The target was a flavodoxin-like domain-containing protein from Bacillota: MKGLIVYSSLSGNTRKVAEAIAEVAEDGELISVKEFQPSMRVNFDLFYVGYWVDKGDCDAASLHMLEQLKDCKIILFGTLGAAECTDYYDRVKASVEAHAAHCHILGHFLCQGAVSEAVIERYRRMAAEHPEDEHRRQQLANYENGKSHPDEQDLANARAFVKAIG

The starting binder was a nanobody: QVQLQESGGGLVQPGGSLRLSCAASGSISSAYEVGWYRQAPGKQRELVAAISDDFPPSYADSVKGRFTISRDNAKNTVYLQMNSLKPEDTAVYYCTAYYRSLNKDYWGQGTQVTVSS

Here is the predicted structure of the unmutated complex.
């Protein structure tokens, strides 16, 4: 099955996952969503669509890409700054899959990615200004723990996920 | 330069509802985080609700289940639906937006909410 791996990436997190998938996707071609043209559909049997999470949903470029893949077989993958929480990750996956109801979804992978130092520093300032605000301290701890993500285990999980689909 | 303008505040009886609106001169969809803070007389400003790229909407414990943050990107507006209002909710409410490209938080001038019988 000839696959096209197409990713949208804001800060490089989704690109890292896309590159790991490309290592194990047989006959897979890797491109940025900016390089995708609808005429390419005729050359591929499977599309891996990589997004970054924009406030609980896929980013706008990935949404536009999904709209162009009617009746296609797809695999979804994405990154977000929050550590894995089954409830939230499941809600994000459901929201993204709703945009792809016209596709044949074979699987969906989601993992944590790092945020910029500017974002982390902003959360440090907010936590310092409002020390009673446990939500801001928990968000800060999440971002600090997440600096290494996607890490080698995340990438191994992405490769295993793709291999398990077959 | 981004400007934020709140509206929808006012006087309401305990148990009542209000919906605050925040119109932005810049794109709300490109903000990394949007939110609402409040400040009661003599108290520190506190986070009420926020939505960001990475987390589900977060709420202060005192407003969970009663307040809902939402946004309408087409109208470039952020909302705060406030139900079951209590006298303790009396405060000036501020809309905020953080843009990672500018690395800056923007604040509105605030709108007064008064919950009194």
């Amino acid at each position: 099955m000839k696959g096209l791996i197409v990713y949208s990436s804001l800060s490089g997190n989704t690109r890292k996952v896309a590159e790991a998938i490309a290592e194990v996707a047989e006959d897979g071609e890797l491109i940025s969503v900016k390089e995708f043209q609808p005429s390419m559909r005729v050359n591929f049997d499977l599309f891996y669509v990589g997004y970054w999470v924009d406030k609980g949903d896929c980013d706008a470029a990935s949404l536009h890409m999904l709209e162009q893949l009617k009746d296609c077989k797809i695999i979804l993958f994405g990154t977000l700054g929050a550590a894995e929480c089954t409830d939230y990750y499941d809600r994000v996956k459901a929201s993204v899959e709703a945009h792809a109801a016209h596709c044949h979804i074979l699987g969906h992978f989601l993992c944590q990615g790092a945020v910029s130092e500017a974002v982390i520093e902003r959360y440090r300032r907010m936590a310092a200004e409002h020390p009673e605000d446990e939500h801001r301290r928990q968000q800060l701890a999440n971002y600090e723990n997440g600096k290494s993500h996607p890490d080698e285990q995340d990438l191994a999980n992405a490769r295993a996920f793709v291999k398990a689909i077959g | 330069q981004v400007q934020l303008q709140e509206s929808g505040g006012g006087l309401v009886q305990p148990g009542g509802s209000l919906r605050l609106s925040c119109a932005a001169s810049g794109s709300i969809s490109s903000a990394y985080e949007v939110g609402w803070y409040r400040q009661a007389p003599g108290k520190q400003r506190e986070l009420v609700a926020a939505i960001s790229d990475d987390f589900p909407p977060s709420y202060a414990d005192s407003v969970k289940g009663r307040f809902t943050i939402s946004r309408d990107n087409a109208k470039n507006t952020v909302y705060l639906q406030m139900n079951s209002l209590k006298p303790e909710d009396t405060a000036v409410y501020y809309c905020t937006a953080y843009y990672r490209s500018l690395n800056k938080d923007y604040w509105g001038q605030g709108t007064q909410v008064t919950v009194s019988s």

Residues are numbered sequentially along each chain, not by an antibody scheme. The structures and the direction of every change in binding were computed, and none was checked by experiment.

The site combined the target's strand and loop segments W52–G56 and L80–A82 with helical residues, including Y88, R122, Y123, R136, Q139, N142 and Y143. The binder's CDR2 reached from target K55 to Y143, while E33 in CDR1 formed salt bridges with both target arginines.

## Variant 1: I51L and F55H

In CDR2, I51 grazed target K55, and F55 lay against target A82, Q139, N142 and Y143. Substituting both left predicted affinity about unchanged, so the starting sequence remained the working design. H55 packed only against Q139, but L51 leaned more fully on K55, perhaps compensating.

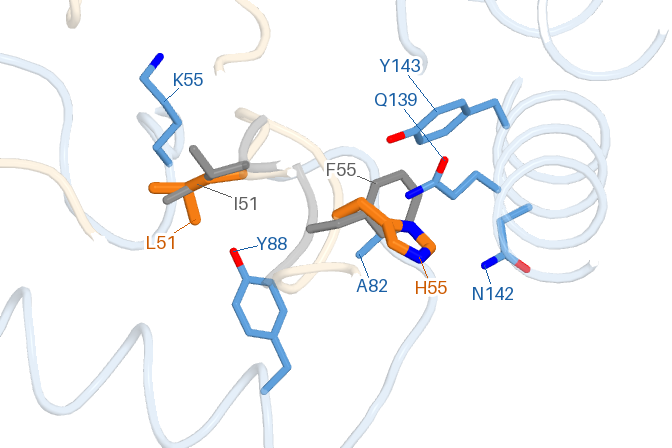
I51L and F55H near target K55, Q139 and Y143, with old side chains gray, new ones orange and target residues blue. Throughout, dashed lines are the polar contacts of just the one model drawn; the discussion ignores those that don't recur across predictions.

## Variant 2: F55H

Here histidine replaced the same well-packed phenyl ring with no other change. The variant was inferior by the score. H55 hydrogen-bonded to target N142 and Y143 but no longer packed against A82 or Q139, suggesting that polar bonds did not repay the lost hydrophobic cover.

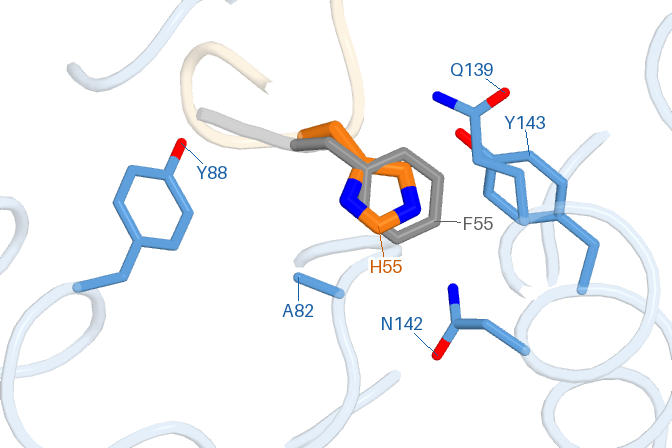
F55H beside target A82, Q139, N142 and Y143.

## Variant 3: D54T

Binder D54 hydrogen-bonded to target Y143 and the backbone of G81. Threonine brought a predicted loss. The complex could not be modelled reliably, though a neutral, branched side chain may be a poor replacement for a carboxylate held against backbone.

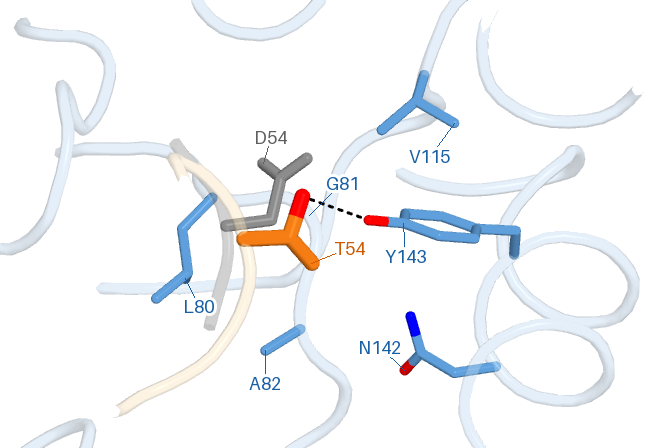
D54T near target G81, A82 and Y143.

## Variant 4: E33L and R100K

Binder E33 bridged target R122 and R136 and hydrogen-bonded to Y123, whereas R100 in CDR3 only brushed target L10. Together, the substitutions were expected to reduce affinity sharply. No dependable pose emerged. Removing the acid between two arginines is the likelier cause, although neither change was tested alone.

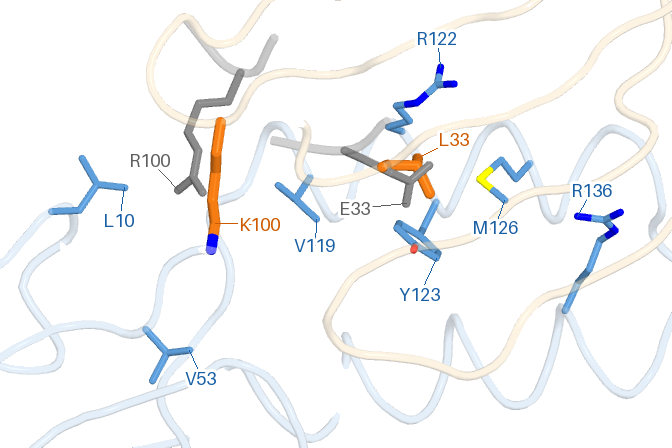
E33L and R100K with target L10, R122, Y123 and R136.

## Variant 5: D53E

Binder D53 made a backbone hydrogen bond and a salt bridge with target K55, close to the like charge of target D54. Glutamate gave a predicted gain and entered the working design. It kept the backbone bond, lost the salt bridge and reached target W52. That packing may explain the gain, along with new contacts from binder Y32 to target Y123 and binder S58 to target Q139.

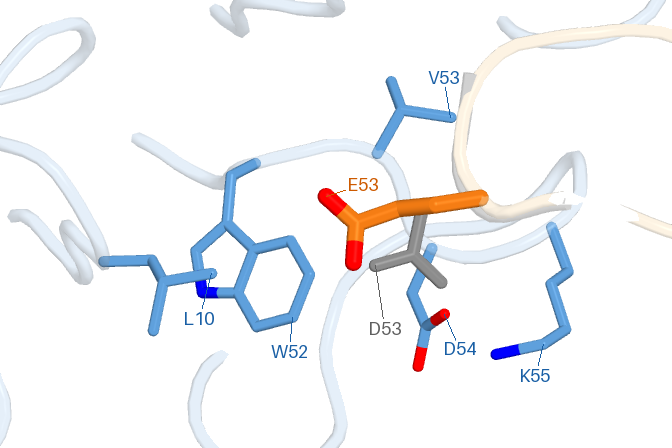
D53E beside target W52, D54 and K55.

## Variant 6: D54Y

Tyrosine replaced the binder aspartate that sat against target G81. The predicted loss was large. The binder's placement was uncertain, but a bulky ring plausibly could not fit so near the target backbone.

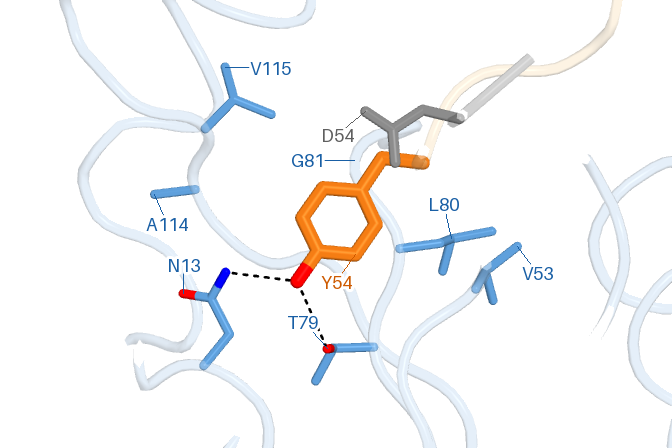
D54Y among target V53, L80, G81 and V115.

## Variant 7: F55L

Binder F55, still covering target A82, Q139, N142 and Y143, became leucine. This was inferior to the working design by the score. L55 lost touch with N142, and binder E53 came off target W52. Hydrophobicity alone apparently did not replace the broad face of a ring.

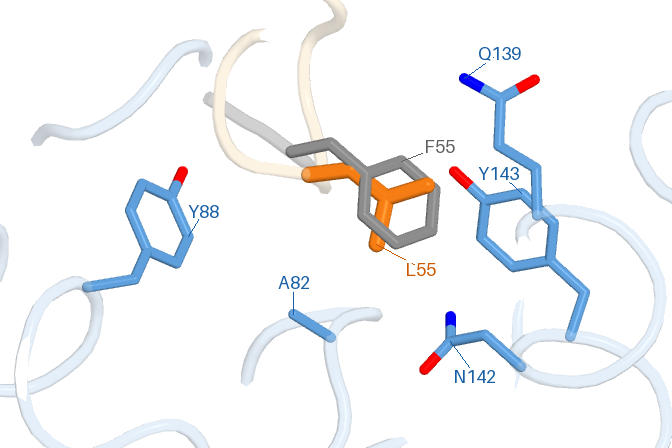
F55L with target A82, Q139, N142 and Y143.

## Variant 8: S52T

S52 in CDR2 made only glancing contact with target K55 and Y123. Threonine was expected to enhance affinity and was carried forward alongside E53. It touched the target just as lightly, and binder E33 lost its hydrogen bond to Y123, so the contacts do not explain the gain.

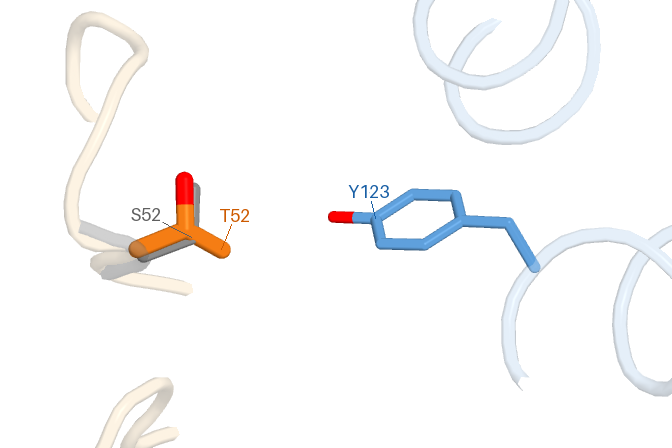
S52T near target Y123.

## Variant 9: F55N and D105Y

Besides its ring packing, binder F55 now made a backbone hydrogen bond to target Y88, while D105 in CDR3 paired with target R122. The double substitution was far inferior by the score and yielded no trustworthy pose. Losing the ring, the salt bridge or both could have been responsible.

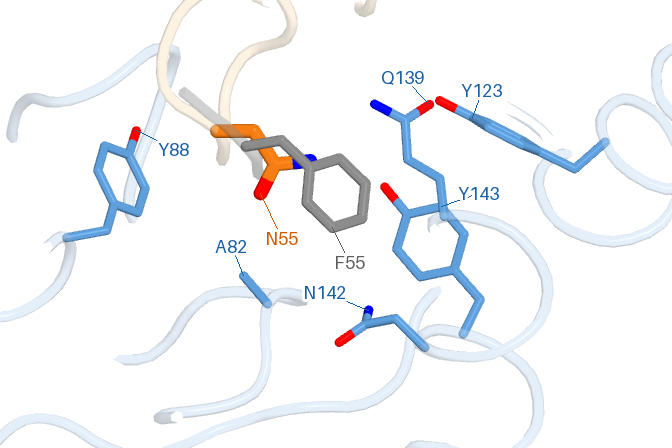
F55N, with the variant overlaid on the earlier pose, near target A82, Y88, Q139 and Y143.

## Variant 10: E53D and F55Y

Binder E53 rested on target W52 and bonded to the K55 backbone, and binder F55 occupied the patch between target A82 and Y143. The pair produced a predicted gain, giving a working design with T52, D53 and Y55.

D53 recovered the K55 salt bridge and added a backbone bond to target G56. Y55 kept the phenylalanine's contacts except Y143. Binder T52 now hydrogen-bonded to target Q139, and binder E33 regained target Y123. Since glutamate had earlier been favored over aspartate, the preference at 53 may depend on its neighbors, or tyrosine may have outweighed a cost of reverting.

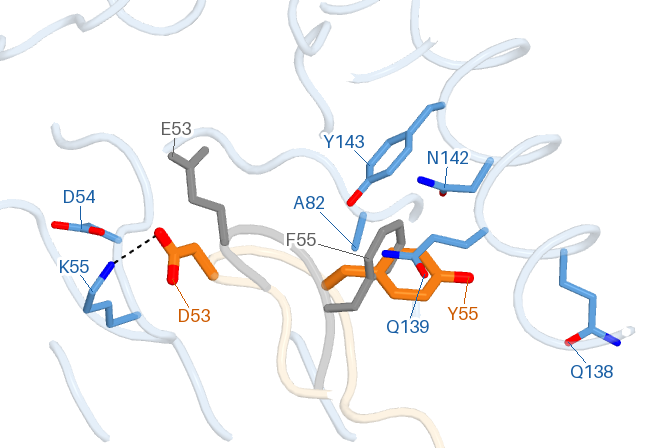
E53D and F55Y with target K55, A82, Q139 and N142.

## Variant 11: T52S and Y55G

Binder T52 bonded to target Q139, against which Y55 also packed, along with A82 and N142. Trimming both led to a large predicted loss. The hydrogen bond disappeared, and G55 scarcely reached target A82 and Y88. Glycine probably left the patch uncovered and loosened the loop, though its effect cannot be separated from serine's.

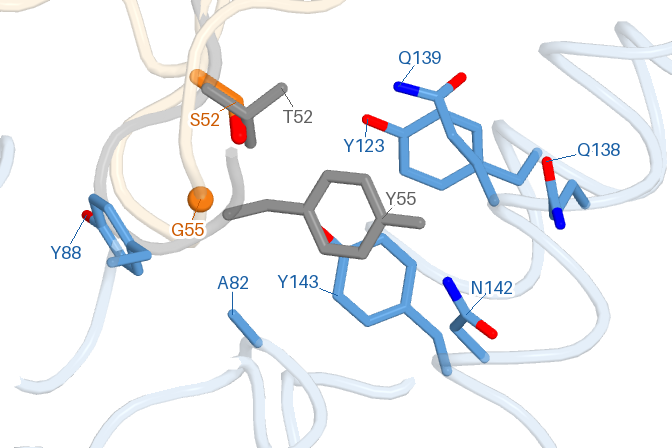
T52S and Y55G near target A82, Y88, Y123 and Q139.

## Variant 12: D54E

Binder D54 was now tucked against target V53 and L80, bonding to the backbones of G81 and A82. One extra methylene was expected to reduce affinity greatly. The pose shifted, with E54 lying against target A82 and Y88 and bonding to Y143. Because the charge was conserved, aspartate's short reach seems to matter.

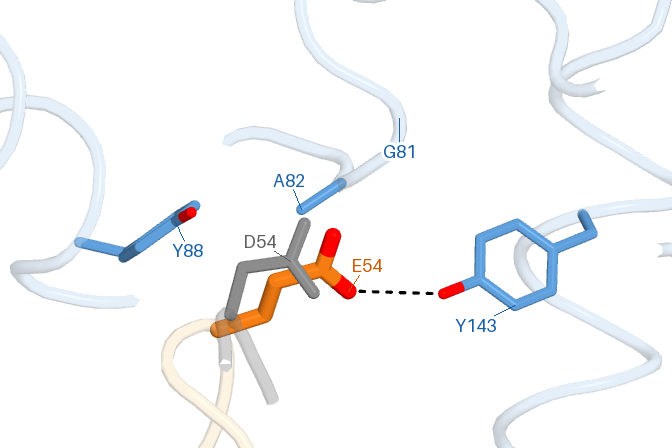
D54E, with the old binder overlaid on the new pose, beside target G81, A82, Y88 and Y143.

## Variant 13: D53N and Y55F

Binder D53 held the salt bridge to target K55, and Y55 covered target A82, Q139 and N142. Removing the charge and the hydroxyl made the variant markedly inferior by the score. N53 kept a backbone bond to K55 without the salt bridge, and binder T52 lost Q139. F55 packed much as in earlier working designs, which points to the missing charge without isolating it.

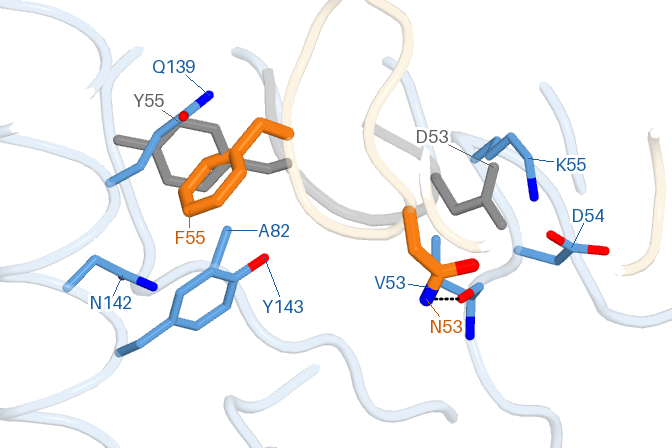
D53N and Y55F with target V53, K55, Q139 and Y143.

## Variant 14: Y59H

Binder Y59 hydrogen-bonded through its backbone to target H135. Histidine made no appreciable predicted difference and was not retained. The bond persisted, as one would expect of a main-chain contact.

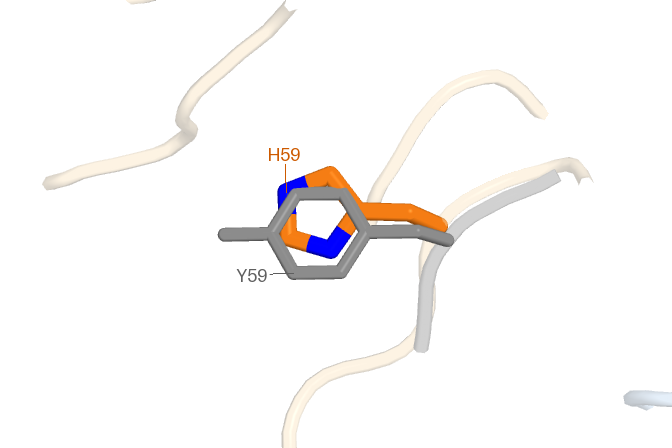
Y59H, with no target residue near enough to be drawn.

## Variant 15: Y98W

Y98 in CDR3 lay against target R122. A predicted loss followed its replacement by tryptophan. W98 kept that contact and added target V119, so the contacts offer no clear reason for the result.

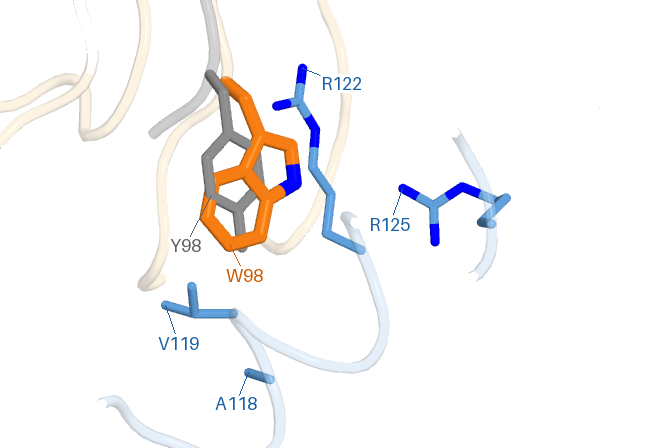
Y98W beside target A118, V119, R122 and R125.

## Variant 16: P56W

P56 in CDR2 rested on target Y88. With tryptophan there, affinity was expected to fall steeply. The indole also reached target A82, N142 and Y143, but the binder shifted, breaking the bonds from its A31 to target K55 and its T52 to target Q139. The compact, rigid proline probably helped seat the loop.

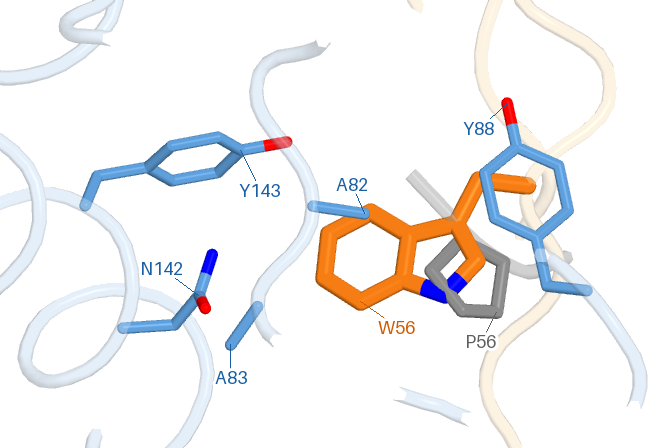
P56W among target A82, Y88, N142 and Y143.

## Variant 17: Y32M and Y55Q

Y32 in CDR1 hydrogen-bonded to target Y143, near the patch covered by binder Y55. Replacing both tyrosines gave a large predicted loss. M32 packed against target V119 and Y143, while Q55 retained the patch and added hydrogen bonds to target N142 and the Q139 backbone. Flexible chains may have been poor substitutes for rings at either position.

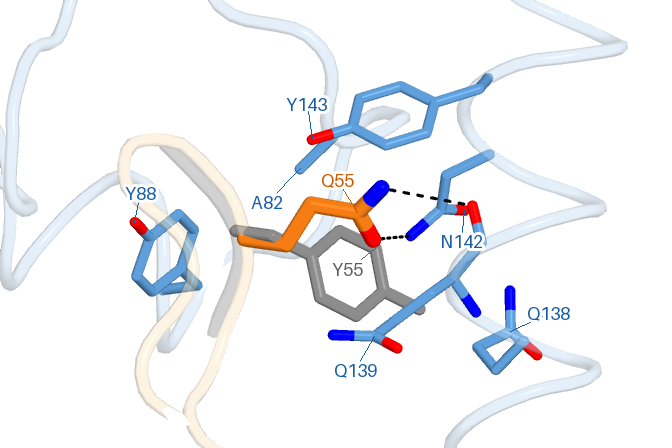
Y55Q with target A82, Y88, Q139 and N142.

## Variant 18: Y55W and Y98F

Binder Y55 covered its usual patch and bonded through its backbone to target Y88, while binder Y98 leaned on target R122. This variant was far inferior by the score. W55 extended to target Q138 but lost the Y88 bond, and F98 stayed on R122. The indole may have been too large, or the hydroxyl at 98 may have mattered.

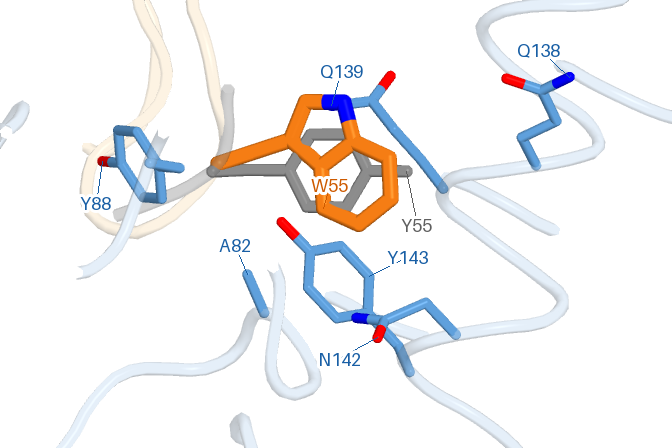
Y55W beside target Y88, Q138, Q139 and N142.

## The final design and what the target wants

The best design was variant 10: QVQLQESGGGLVQPGGSLRLSCAASGSISSAYEVGWYRQAPGKQRELVAAITDDYPPSYADSVKGRFTISRDNAKNTVYLQMNSLKPEDTAVYYCTAYYRSLNKDYWGQGTQVTVSS

It differed from the start only by S52T and F55Y, position 53 having returned to aspartate. It was far superior to the start by the score, and its interface was modelled with confidence.

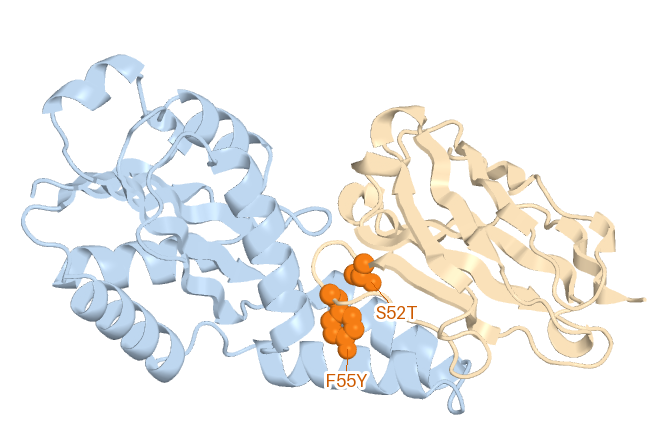
The final complex, with the target pale blue, the binder pale orange and the side chains changed from the start as orange spheres.

The predictions favor a closely fitted CDR2. Binder position 54 wants aspartate against the target's G81–A82 backbone, since branched, longer and aromatic replacements all fared worse. Position 55 suits tyrosine or phenylalanine over target A82, Q139 and N142, supported by threonine at 52, an acid at 53 near target K55, and proline at 56 against target Y88.

Outside that loop, they favor tyrosine over tryptophan at binder position 98. They also support keeping binder Y32, and the acids E33 and D105 facing the target's arginines, although that evidence came from paired substitutions. The changes to avoid are neutralizing these acids, giving up the ring at 55 and introducing tryptophan at 55, 56 or 98, where touching more of the target did not bring higher predicted affinity.